Client: An arginine on one of the target's helices lies against a cluster of nanobody side chains. The target is a bacterial MetQ/NlpA family ABC transporter substrate-binding protein.

Target sequence: MKTLLRLAQAAGVLLALTANAVADEPLKIATSAGPVGQLAAFAAKLAKDKGQDVKIVELSDWVALNEVVNSGDVDANLFQHATYLAIQNKQRGFNLVQVDKVGVIAPVGLFSKKIKSLDEIKPGDSVAIPNEPLNGARGLILLERAGLIKLTPGKGFSVSRFDHREPQEPEDRRTRSGPDLSLARRRHAALVNITYLIPAGGDPKSALLIDRTVDDGLVLRFTARPDKKDDPRLKAFIQVFNSPEVKKFIENKLPAFIPAGFSS

Starting nanobody, numbered sequentially like the target: QVQLQESGGGLVQAGGSLRLSCAASGSILRINRAGWYRQAPGKLRELVAAITSTGRTDYADSVKGRFTISRDNAKNTVYLQMNSLKAEDTAVYYCNAVLRLRDLLASYWGQGTQVTVSS

A model of the two together, with the target as the first chain:
Amino acid sequence: MKTLLRLAQAAGVLLALTANAVADEPLKIATSAGPVGQLAAFAAKLAKDKGQDVKIVELSDWVALNEVVNSGDVDANLFQHATYLAIQNKQRGFNLVQVDKVGVIAPVGLFSKKIKSLDEIKPGDSVAIPNEPLNGARGLILLERAGLIKLTPGKGFSVSRFDHREPQEPEDRRTRSGPDLSLARRRHAALVNITYLIPAGGDPKSALLIDRTVDDGLVLRFTARPDKKDDPRLKAFIQVFNSPEVKKFIENKLPAFIPAGFSS
Amino acid sequence: QVQLQESGGGLVQAGGSLRLSCAASGSILRINRAGWYRQAPGKLRELVAAITSTGRTDYADSVKGRFTISRDNAKNTVYLQMNSLKAEDTAVYYCNAVLRLRDLLASYWGQGTQVTVSS
């Protein structure tokens, strides 16, 4: 009688401990290093104040950010827009999805280590253009708005004050952080997304011209596996992220970044 | 805070006229270059007209002699006078302005205004 009762109590305690361990596992979010990591860490601090433990894992290798989500080593990432994800899904055989509309926009800007103003760009000067389709197109439009090129249908692109745009980069170089600053050293100027610029030590305030366009397709958003997109821990963290405090942190602490998809 | 607001779009018969306005608001020092772009369904966005800070203008061949870009620096506003409108002018028209802010030069877009030209 007493021995059977002790076994039943031990089994009940074991099941409770197992259930609690699974429910208490911290949410893990991978981010790019630098400003997006700082943003996620601020949101994680707010989440902790509300009783949610969230671990932020910063990775400098951008290729790895989707691999760790796909493997389940982390629950989600924050670093990419939809076009980058679609390319990665196709190239890597992943089926990752973006979760919620909230996020940030990282502008494209024109940067140089050789000159300090647009007026110093002369005929024959070269401008490096990102190999990524969205950032490349955004960069060419920015050059047209600066009066440096004319975009004409059926003729390709011509630079009204320059001879040529840079040829596209090899695919391998597009998947690594920091290649755009290397191109700026070889050219008079480069079009660079600030998500690459800042981790490489560049200053967004040094832009000769910066793009402030707001569009849903530009938003860096949370990304997860399809079977994890409705995880209650992820949804709770995104709700903390989608708050006035986080929006103000972006506006005040992350130079040139633009909050996007916030409810208020 | 900084924003561009287009107005003046609508429905008009072929041969008619419209005047588009683009007002810049917020903490800006001045409009540098500005321009009007248009995008019809299924087509790429194209430059229609541009104006420099000194008032020099440039036009797409398809609108020369019919459209006039101008600016009022006191009102921080750019205009597009569109005359002799054709069905082919039907599009969403977007204002773009390069704005001098205190610390930087930045490109902004308006939300767009629909122009529909009926035959």
């Amino acid at each position: 009688m007493k021995t059977l009762l002790r076994l039943a109590q031990a089994a009940g305690v074991l099941l409770a401990l197992t259930a609690n361990a699974v429910a208490d596992e911290p949410l893990k979010i991978a981010t790019s290093a630098g400003p997006v990591g700082q943003l996620a860490a601020f949101a994680a601090k707010l989440a902790k104040d509300k009783g949610q433990d969230v671990k932020i894992v910063e990775l400098s290798d951008w290729v790895a950010l989707n691999e760790v989500v796909n493997s389940g080593d982390v629950d989600a990432n924050l670093f990419q827009h939809a076009t980058y994800l679609a390319i990665q899904n196709k190239q890597r055989g992943f089926n990752l999805v973006q979760v919620d509309k909230v996020g940030v926009i990282a502008p494209v800007g024109l940067f140089s280590k050789k000159i300090k103003s647009l007026d110093e760009i002369k005929p024959g000067d070269s401008v490096a253009i990102p190999n990524e389709p969205l950032n490349g197109a955004r960069g060419l439009i920015l050059l047209e708005r600066a009066g440096l090129i004319k975009l004409t249908p059926g003729k390709g692109f011509s630079v009204s004050r320059f001879d040529h745009r840079e040829p596209q980069e090899p695919e391998d170089r597009r998947t690594r952080s920091g290649p755009d600053l290397s191109l700026a050293r070889r050219r008079h100027a480069a079009l660079v997304n600030i998500t690459y610029l800042i981790p490489a030590g560049g200053d967004p305030k040094s832009a000769l011209l910066i793009d402030r366009t707001v569009d849903d397709g530009l938003v860096l958003r949370f990304t997860a596996r399809p079977d994890k997109k409705d995880d209650p821990r992820l949804k709770a963290f995104i709700q903390v992220f989608n708050s006035p405090e986080v929006k103000k942190f972006i506006e005040n602490k992350l130079p040139a970044f633009i909050p996007a998809g916030f409810s208020s | 805070q900084v924003q561009l607001q287009e107005s003046g779009g609508g429905l008009v018969q072929a041969g008619g006229s419209l005047r588009l306005s683009c007002a810049a608001s917020g903490s800006i020092l001045r409009i540098n270059r500005a321009g009007w772009y248009r995008q019809a369904p299924g087509k790429l966005r194209e430059l229609v007209a541009a104006i420099t800070s000194t008032g020099r203008t440039d036009y797409a061949d398809s609108v020369k002699g019919r459209f006039t870009i101008s600016r009022d620096n006191a009102k921080n506003t750019v205009y597009l006078q569109m005359n002799s409108l054709k069905a082919e002018d039907t599009a969403v028209y977007y204002c773009n302005a390069v704005l001098r802010l205190r610390d930087l030069l930045a490109s902004y877009w308006g939300q767009g205004t629909q122009v529909t030209v009926s035959s």

How do they meet?

Consultant: Nothing here has been assayed: structures and effects on binding are all model predictions. That arginine is the target's Arg145, touched by the binder's Tyr37, Asn96 and Val98. Beside it, the binder's CDR3 loop forms backbone hydrogen bonds with target Ile210 and Arg212, along a strand and the loop that follows.

Client: Taking that design as the baseline, what does Leu99Val + Leu104Glu + Leu105Thr + Ser107Leu do in CDR3?

Consultant: It ranks higher and becomes the baseline. Leu107 keeps serine's backbone bonds and adds packing against the target's Leu142, Arg145 and Asp211. Glu104 forms a salt bridge with Arg212, where leucine only grazed Ile210. Thr105 still bonds to Ile210 but gives up Leu209, which binder Val98 picks up. Position 99 has no lasting contact either way. Added burial and charge pairing plausibly help, though this step cannot separate them.

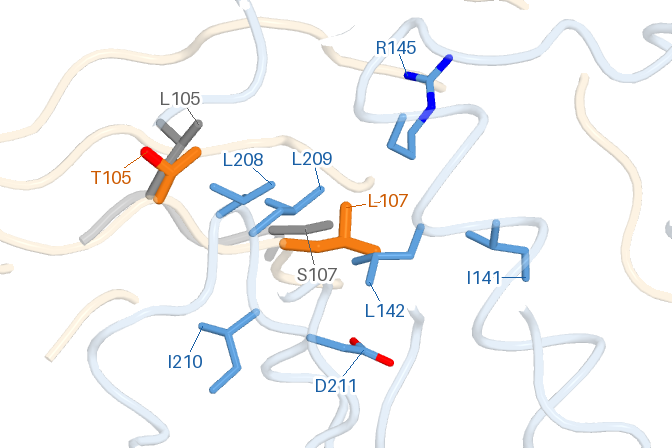
Ser107Leu and Leu105Thr near target Leu142, Arg145 and Ile210, with old side chains gray, new ones orange and target residues blue. Dashes in these pictures mark polar contacts in a single prediction; the description keeps to bonds found in a majority of the models.

Client: And Asn96Met, at the base of CDR3?

Consultant: That is a predicted gain, and it carries forward. Both residues touch target Arg145, but methionine's longer, nonpolar chain probably suits the arginine's hydrocarbon stem better. Binder Asn32 also gains a hydrogen bond to target Asp119.

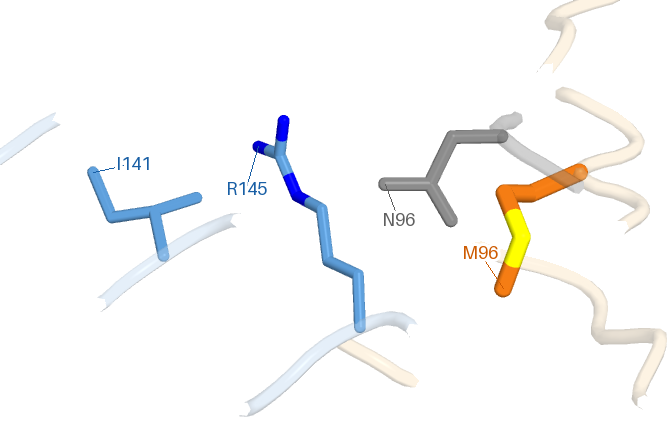
Asn96Met beside target Ile141 and Arg145.

Client: What about Asp103Glu + Leu107Thr?

Consultant: It ranks far lower, so the baseline stands. Thr107 touches the target's Arg145 and Leu209 and hydrogen-bonds to Asp211, but loses Leu142 and the backbone bond to Arg212. Glu103 loses aspartate's faint touch on Lys205. I suspect the smaller, polar residue at 107, though both changed together.

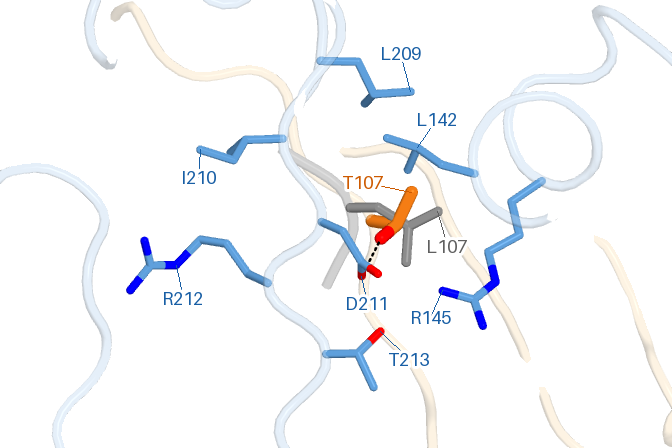
Leu107Thr near target Leu142, Asp211 and Arg212.

Client: How does Thr52Ser + Tyr108Met fare?

Consultant: The pair is predicted to strengthen binding and joins the baseline. Position 52, in CDR2, has no stable contact before or after. Met108 rests on target Arg212 as tyrosine did, while binder Ala106 loses contact with Ile210. The contacts don't explain the gain.

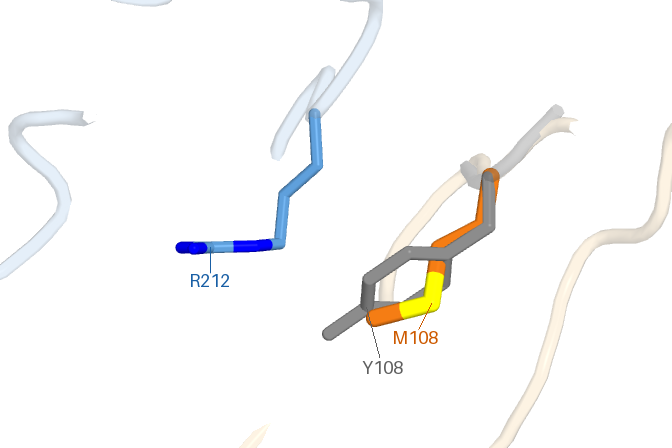
Tyr108Met beside target Arg212.

Client: Suppose the next step is Val98Leu?

Consultant: The ranking is essentially unchanged, and valine stays. Either side chain lies against the target's Ala146 and Leu209, so the extra carbon seems to add little. A salt bridge from binder Asp58 to target Lys150 appears without evident benefit.

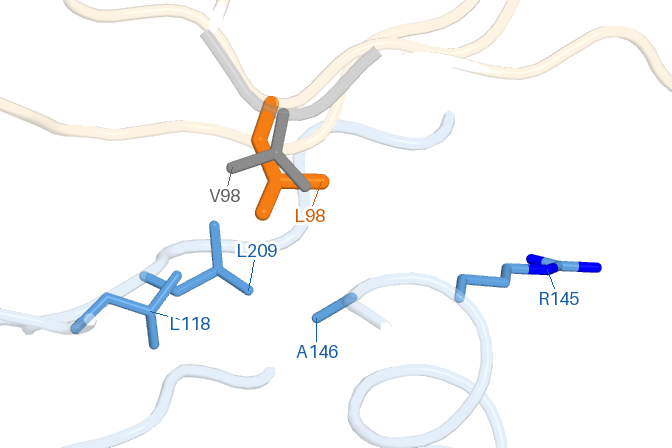
Val98Leu near target Ala146 and Leu209.

Client: What of Val99Leu + Thr105Leu, restoring the original leucines?

Consultant: That brings a large predicted loss and is dropped. Leu105 keeps the backbone bond to target Ile210 and adds Leu118 and Leu209, while position 99 still makes no lasting contact. However, binder Val98 loses Leu209 and Met108 loses Arg212. The added bulk may unsettle the loop's other contacts.

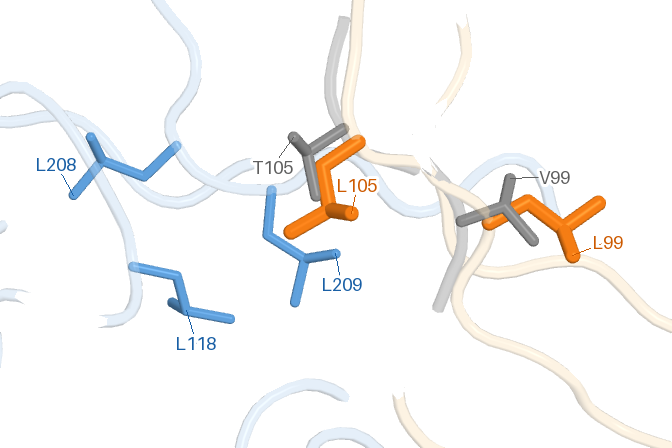
Thr105Leu and Val99Leu with target Leu118, Leu208 and Leu209.

Client: And the isomer, Leu107Ile?

Consultant: It is expected to be a weaker binder, so leucine remains. Isoleucine keeps the backbone bonds and the target's Leu142 and Arg145, adding Leu209 and Asp211. Yet binder Val98 loses Ala146 and Leu209. Branching nearer the backbone may crowd that neighbor out.

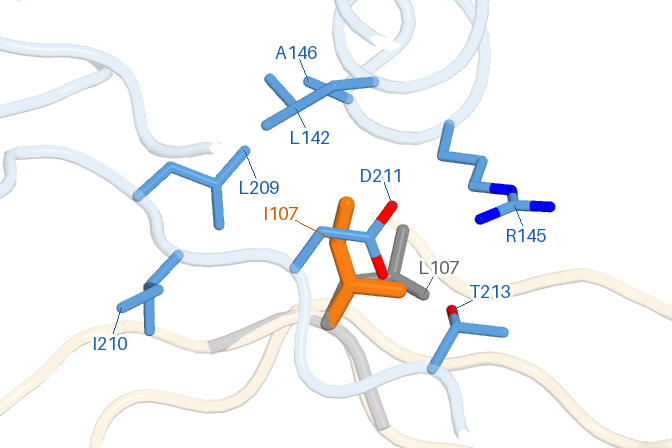
Leu107Ile among target Leu142, Arg145 and Leu209.

Client: What happens with Arg33Trp + Arg56Glu + Thr105Asp + Leu107Ile?

Consultant: It ranks far lower and is discarded. No reliable binding arrangement emerges, so new contacts are unknown. In the baseline, CDR1's Arg33 hydrogen-bonds to the backbone of target Arg145 and lies against Ala146 and Gly147. Tryptophan may not manage that, but the blame cannot be apportioned.

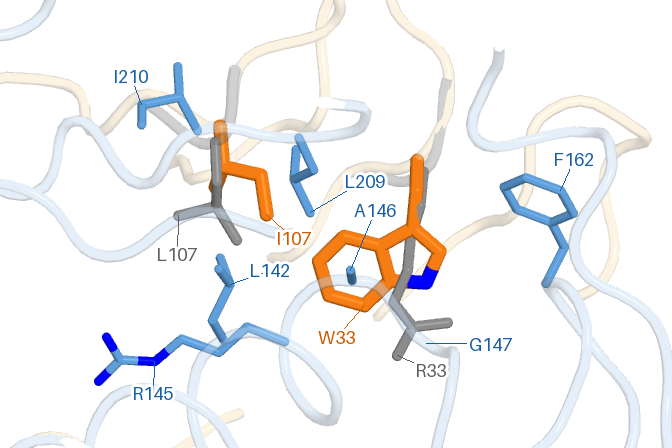
Leu107Ile and Arg33Trp, overlaid on the earlier pose, near target Leu142, Arg145 and Gly147.

Client: How about Arg33Lys + Arg56Thr + Met96Tyr + Asp103Glu?

Consultant: This is predicted to weaken binding greatly, and none of it is kept. Lys33 retains only target Gly147, losing Ala146 and the hydrogen bond, so positive charge alone may not replace arginine. Tyr96 still touches Arg145, and position 56 stays out of steady contact. Glu103 gains a salt bridge to Lys205, which doesn't rescue the combination.

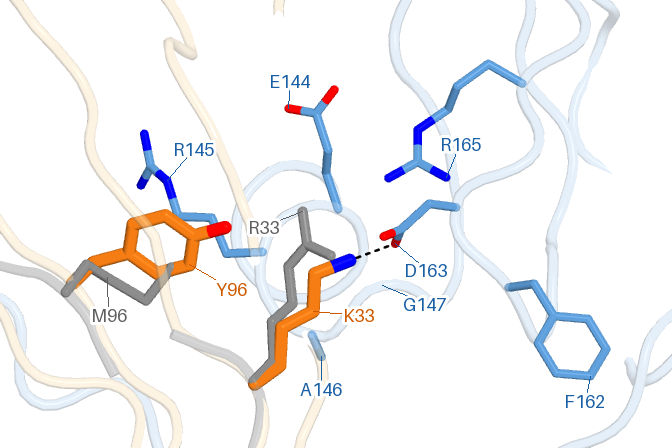
Arg33Lys and Met96Tyr near target Arg145, Ala146 and Gly147.

Client: Then Arg56Lys + Leu107Asp?

Consultant: Another large predicted loss, leaving the baseline intact. The complex is too uncertain to read. Binder Arg56 had no stable contact, so the likelier cause is putting a charge where leucine lay against target Leu142.

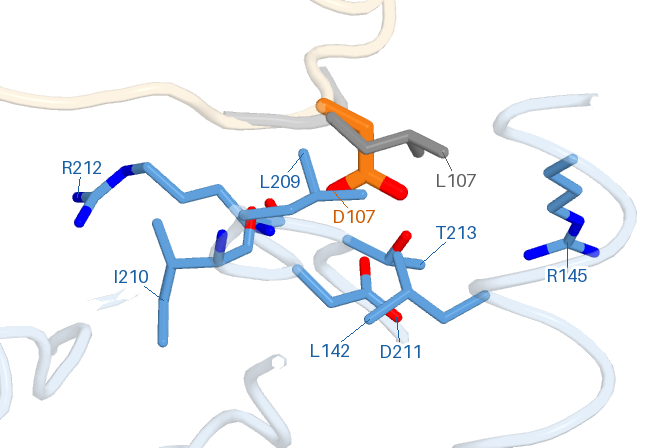
Leu107Asp, overlaid on the earlier pose, near target Leu142, Arg145 and Asp211.

Client: What does Leu107Ser do alone?

Consultant: It ranks far lower, and leucine stays. Serine preserves both backbone bonds, to the target's Ile210 and Arg212, but no longer reaches Leu142 or Arg145. Binder Val98 also loses Ala146. This isolates the side chain at 107 and suggests that backbone pairing needs nonpolar packing alongside it.

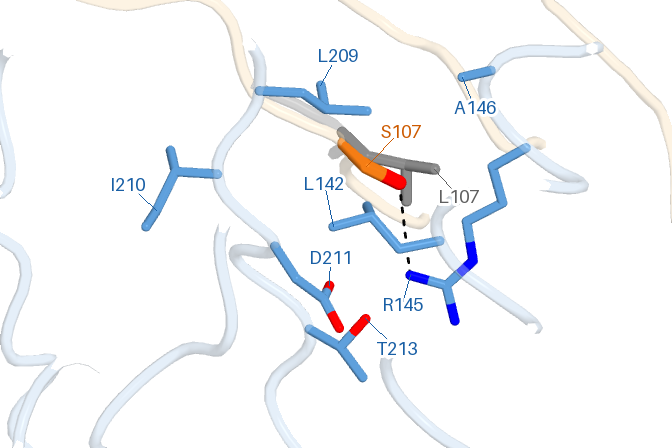
Leu107Ser near target Leu142, Arg145 and Ile210.

Client: And Met96Asn?

Consultant: We would expect a much weaker binder, so methionine is retained. Asparagine only brushes target Arg145, and binder Met108 loses Arg212. That agrees with the earlier, opposite replacement: a short amide seems to cover the arginine poorly.

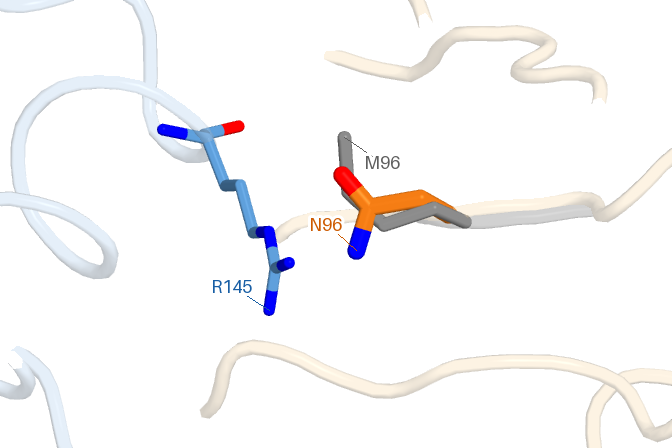
Met96Asn beside target Arg145.

Client: Where does Leu107Val land?

Consultant: Lower than the baseline, which holds. Valine keeps the backbone bonds and the target's Leu142 and Arg145. Like isoleucine, it picks up Leu209 while binder Val98 loses it. Both fare better than serine, suggesting that nonpolar character matters most here and shape refines the fit.

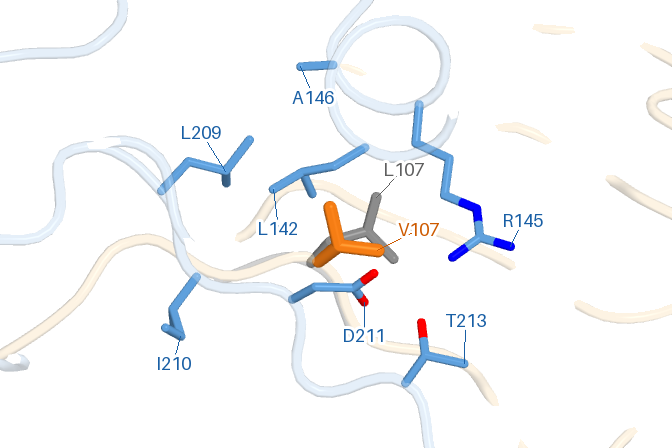
Leu107Val among target Leu142, Arg145 and Leu209.

Client: What about Arg33His + Ser52Phe + Ala106Ile + Leu107Lys?

Consultant: The predicted loss is large, and the set is rejected. The binder cannot be placed with confidence. Lys107 would bring positive charge beside target Arg145, His33 shortens a hydrogen-bonding side chain, and Ile106 adds bulk at Arg212. Any of these could contribute.

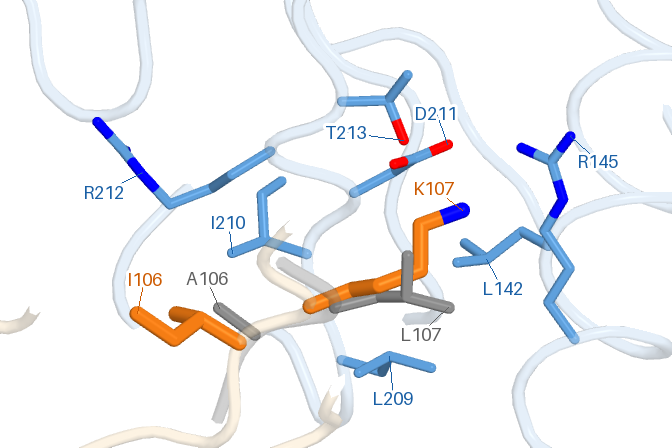
Leu107Lys and Ala106Ile, overlaid on the earlier pose, near target Leu142, Arg145 and Arg212.

Client: And Ser52His + Asp103Phe + Ala106Ser + Leu107Phe?

Consultant: That ranks far lower and isn't adopted. There is no dependable placement to interpret. A rigid ring may not fit leucine's space against the target's Leu142 and Arg145, but the accompanying replacements leave that uncertain.

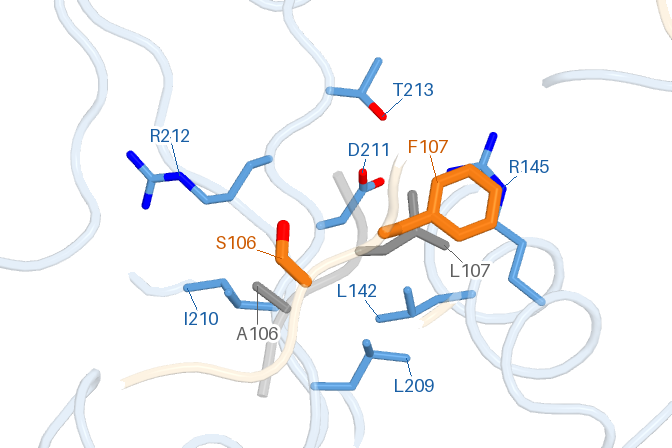
Leu107Phe and Ala106Ser near target Leu142, Arg145 and Arg212.

Client: What does Ser52Pro do?

Consultant: It ranks about level, so serine stays. Neither residue holds a contact with the target, which may explain the tolerance, although binder Met108 loses its contact with target Arg212.

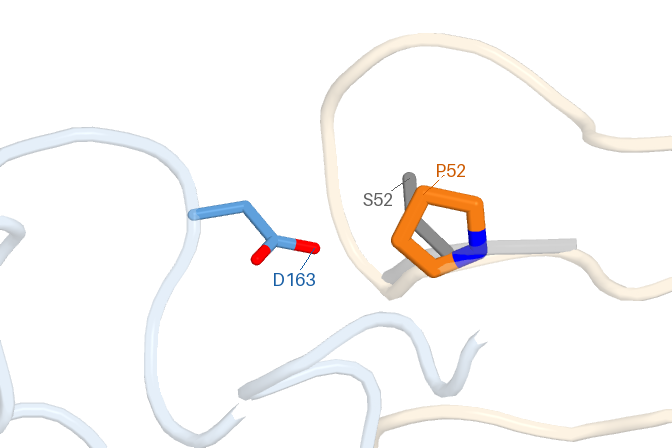
Ser52Pro with target Asp163.

Client: And Arg33Asp + Thr105Phe + Leu107Phe + Met108Tyr?

Consultant: It is predicted to weaken binding sharply, and the baseline is unchanged. No trustworthy complex emerges. Asp33 reverses the charge of a residue that bonded to target Arg145's backbone, while the rings may crowd the stretch paired with Ile210 and Arg212. Their separate effects are unknown.

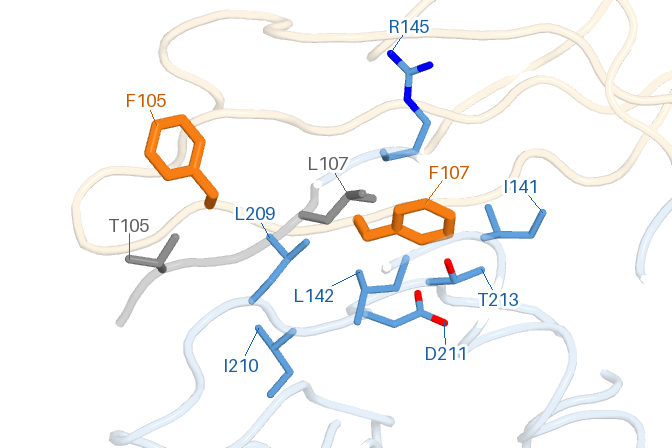
Leu107Phe and Thr105Phe near target Leu142, Leu209 and Ile210.

Client: Which design comes out best overall?

Consultant: The one carrying Thr52Ser + Asn96Met + Leu99Val + Leu104Glu + Leu105Thr + Ser107Leu + Tyr108Met. It ranks far higher than the start, with a confidently predicted interface.

Final sequence: QVQLQESGGGLVQAGGSLRLSCAASGSILRINRAGWYRQAPGKLRELVAAISSTGRTDYADSVKGRFTISRDNAKNTVYLQMNSLKAEDTAVYYCMAVVRLRDETALMWGQGTQVTVSS

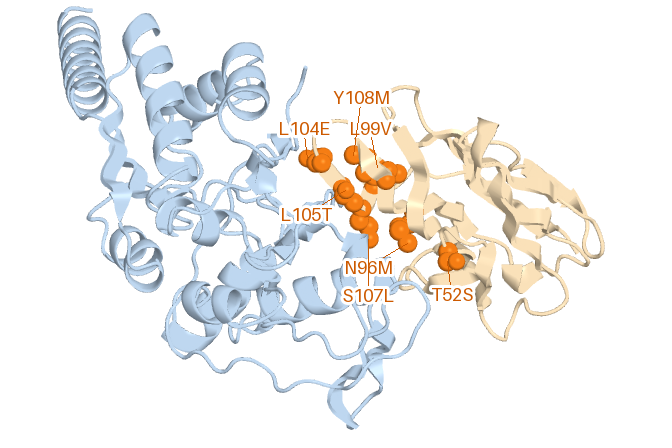
The whole final complex, with the target pale blue, the binder pale orange and side chains that differ from the start as orange spheres.

Client: So what does this target want from a binder?

Consultant: The predictions favor a CDR3 that pairs through its backbone with target Ile210 and Arg212, using binder positions 105 and 107, and nonpolar side chains around target Arg145. The clearest preferences are leucine at 107, against Leu142 and Arg145, and methionine at 96. Valine or leucine serves at 98, against Ala146 and Leu209.

Around that core, binder Arg33 bonds to Arg145's backbone, Glu104 pairs with Arg212, Ala106 and Met108 lie against Arg212, and framework Trp109 meets Arg145 and Thr213. The case for Arg33, Glu104, Ala106, Met108 and a small Thr105 rests on combined replacements, so it is less certain.

The predictions disfavor asparagine at 96 and serine or early-branching side chains at 107. Charged or aromatic residues at 107 also fare poorly, though only seen in combinations. Be wary of added CDR3 contacts that cost Val98 its packing.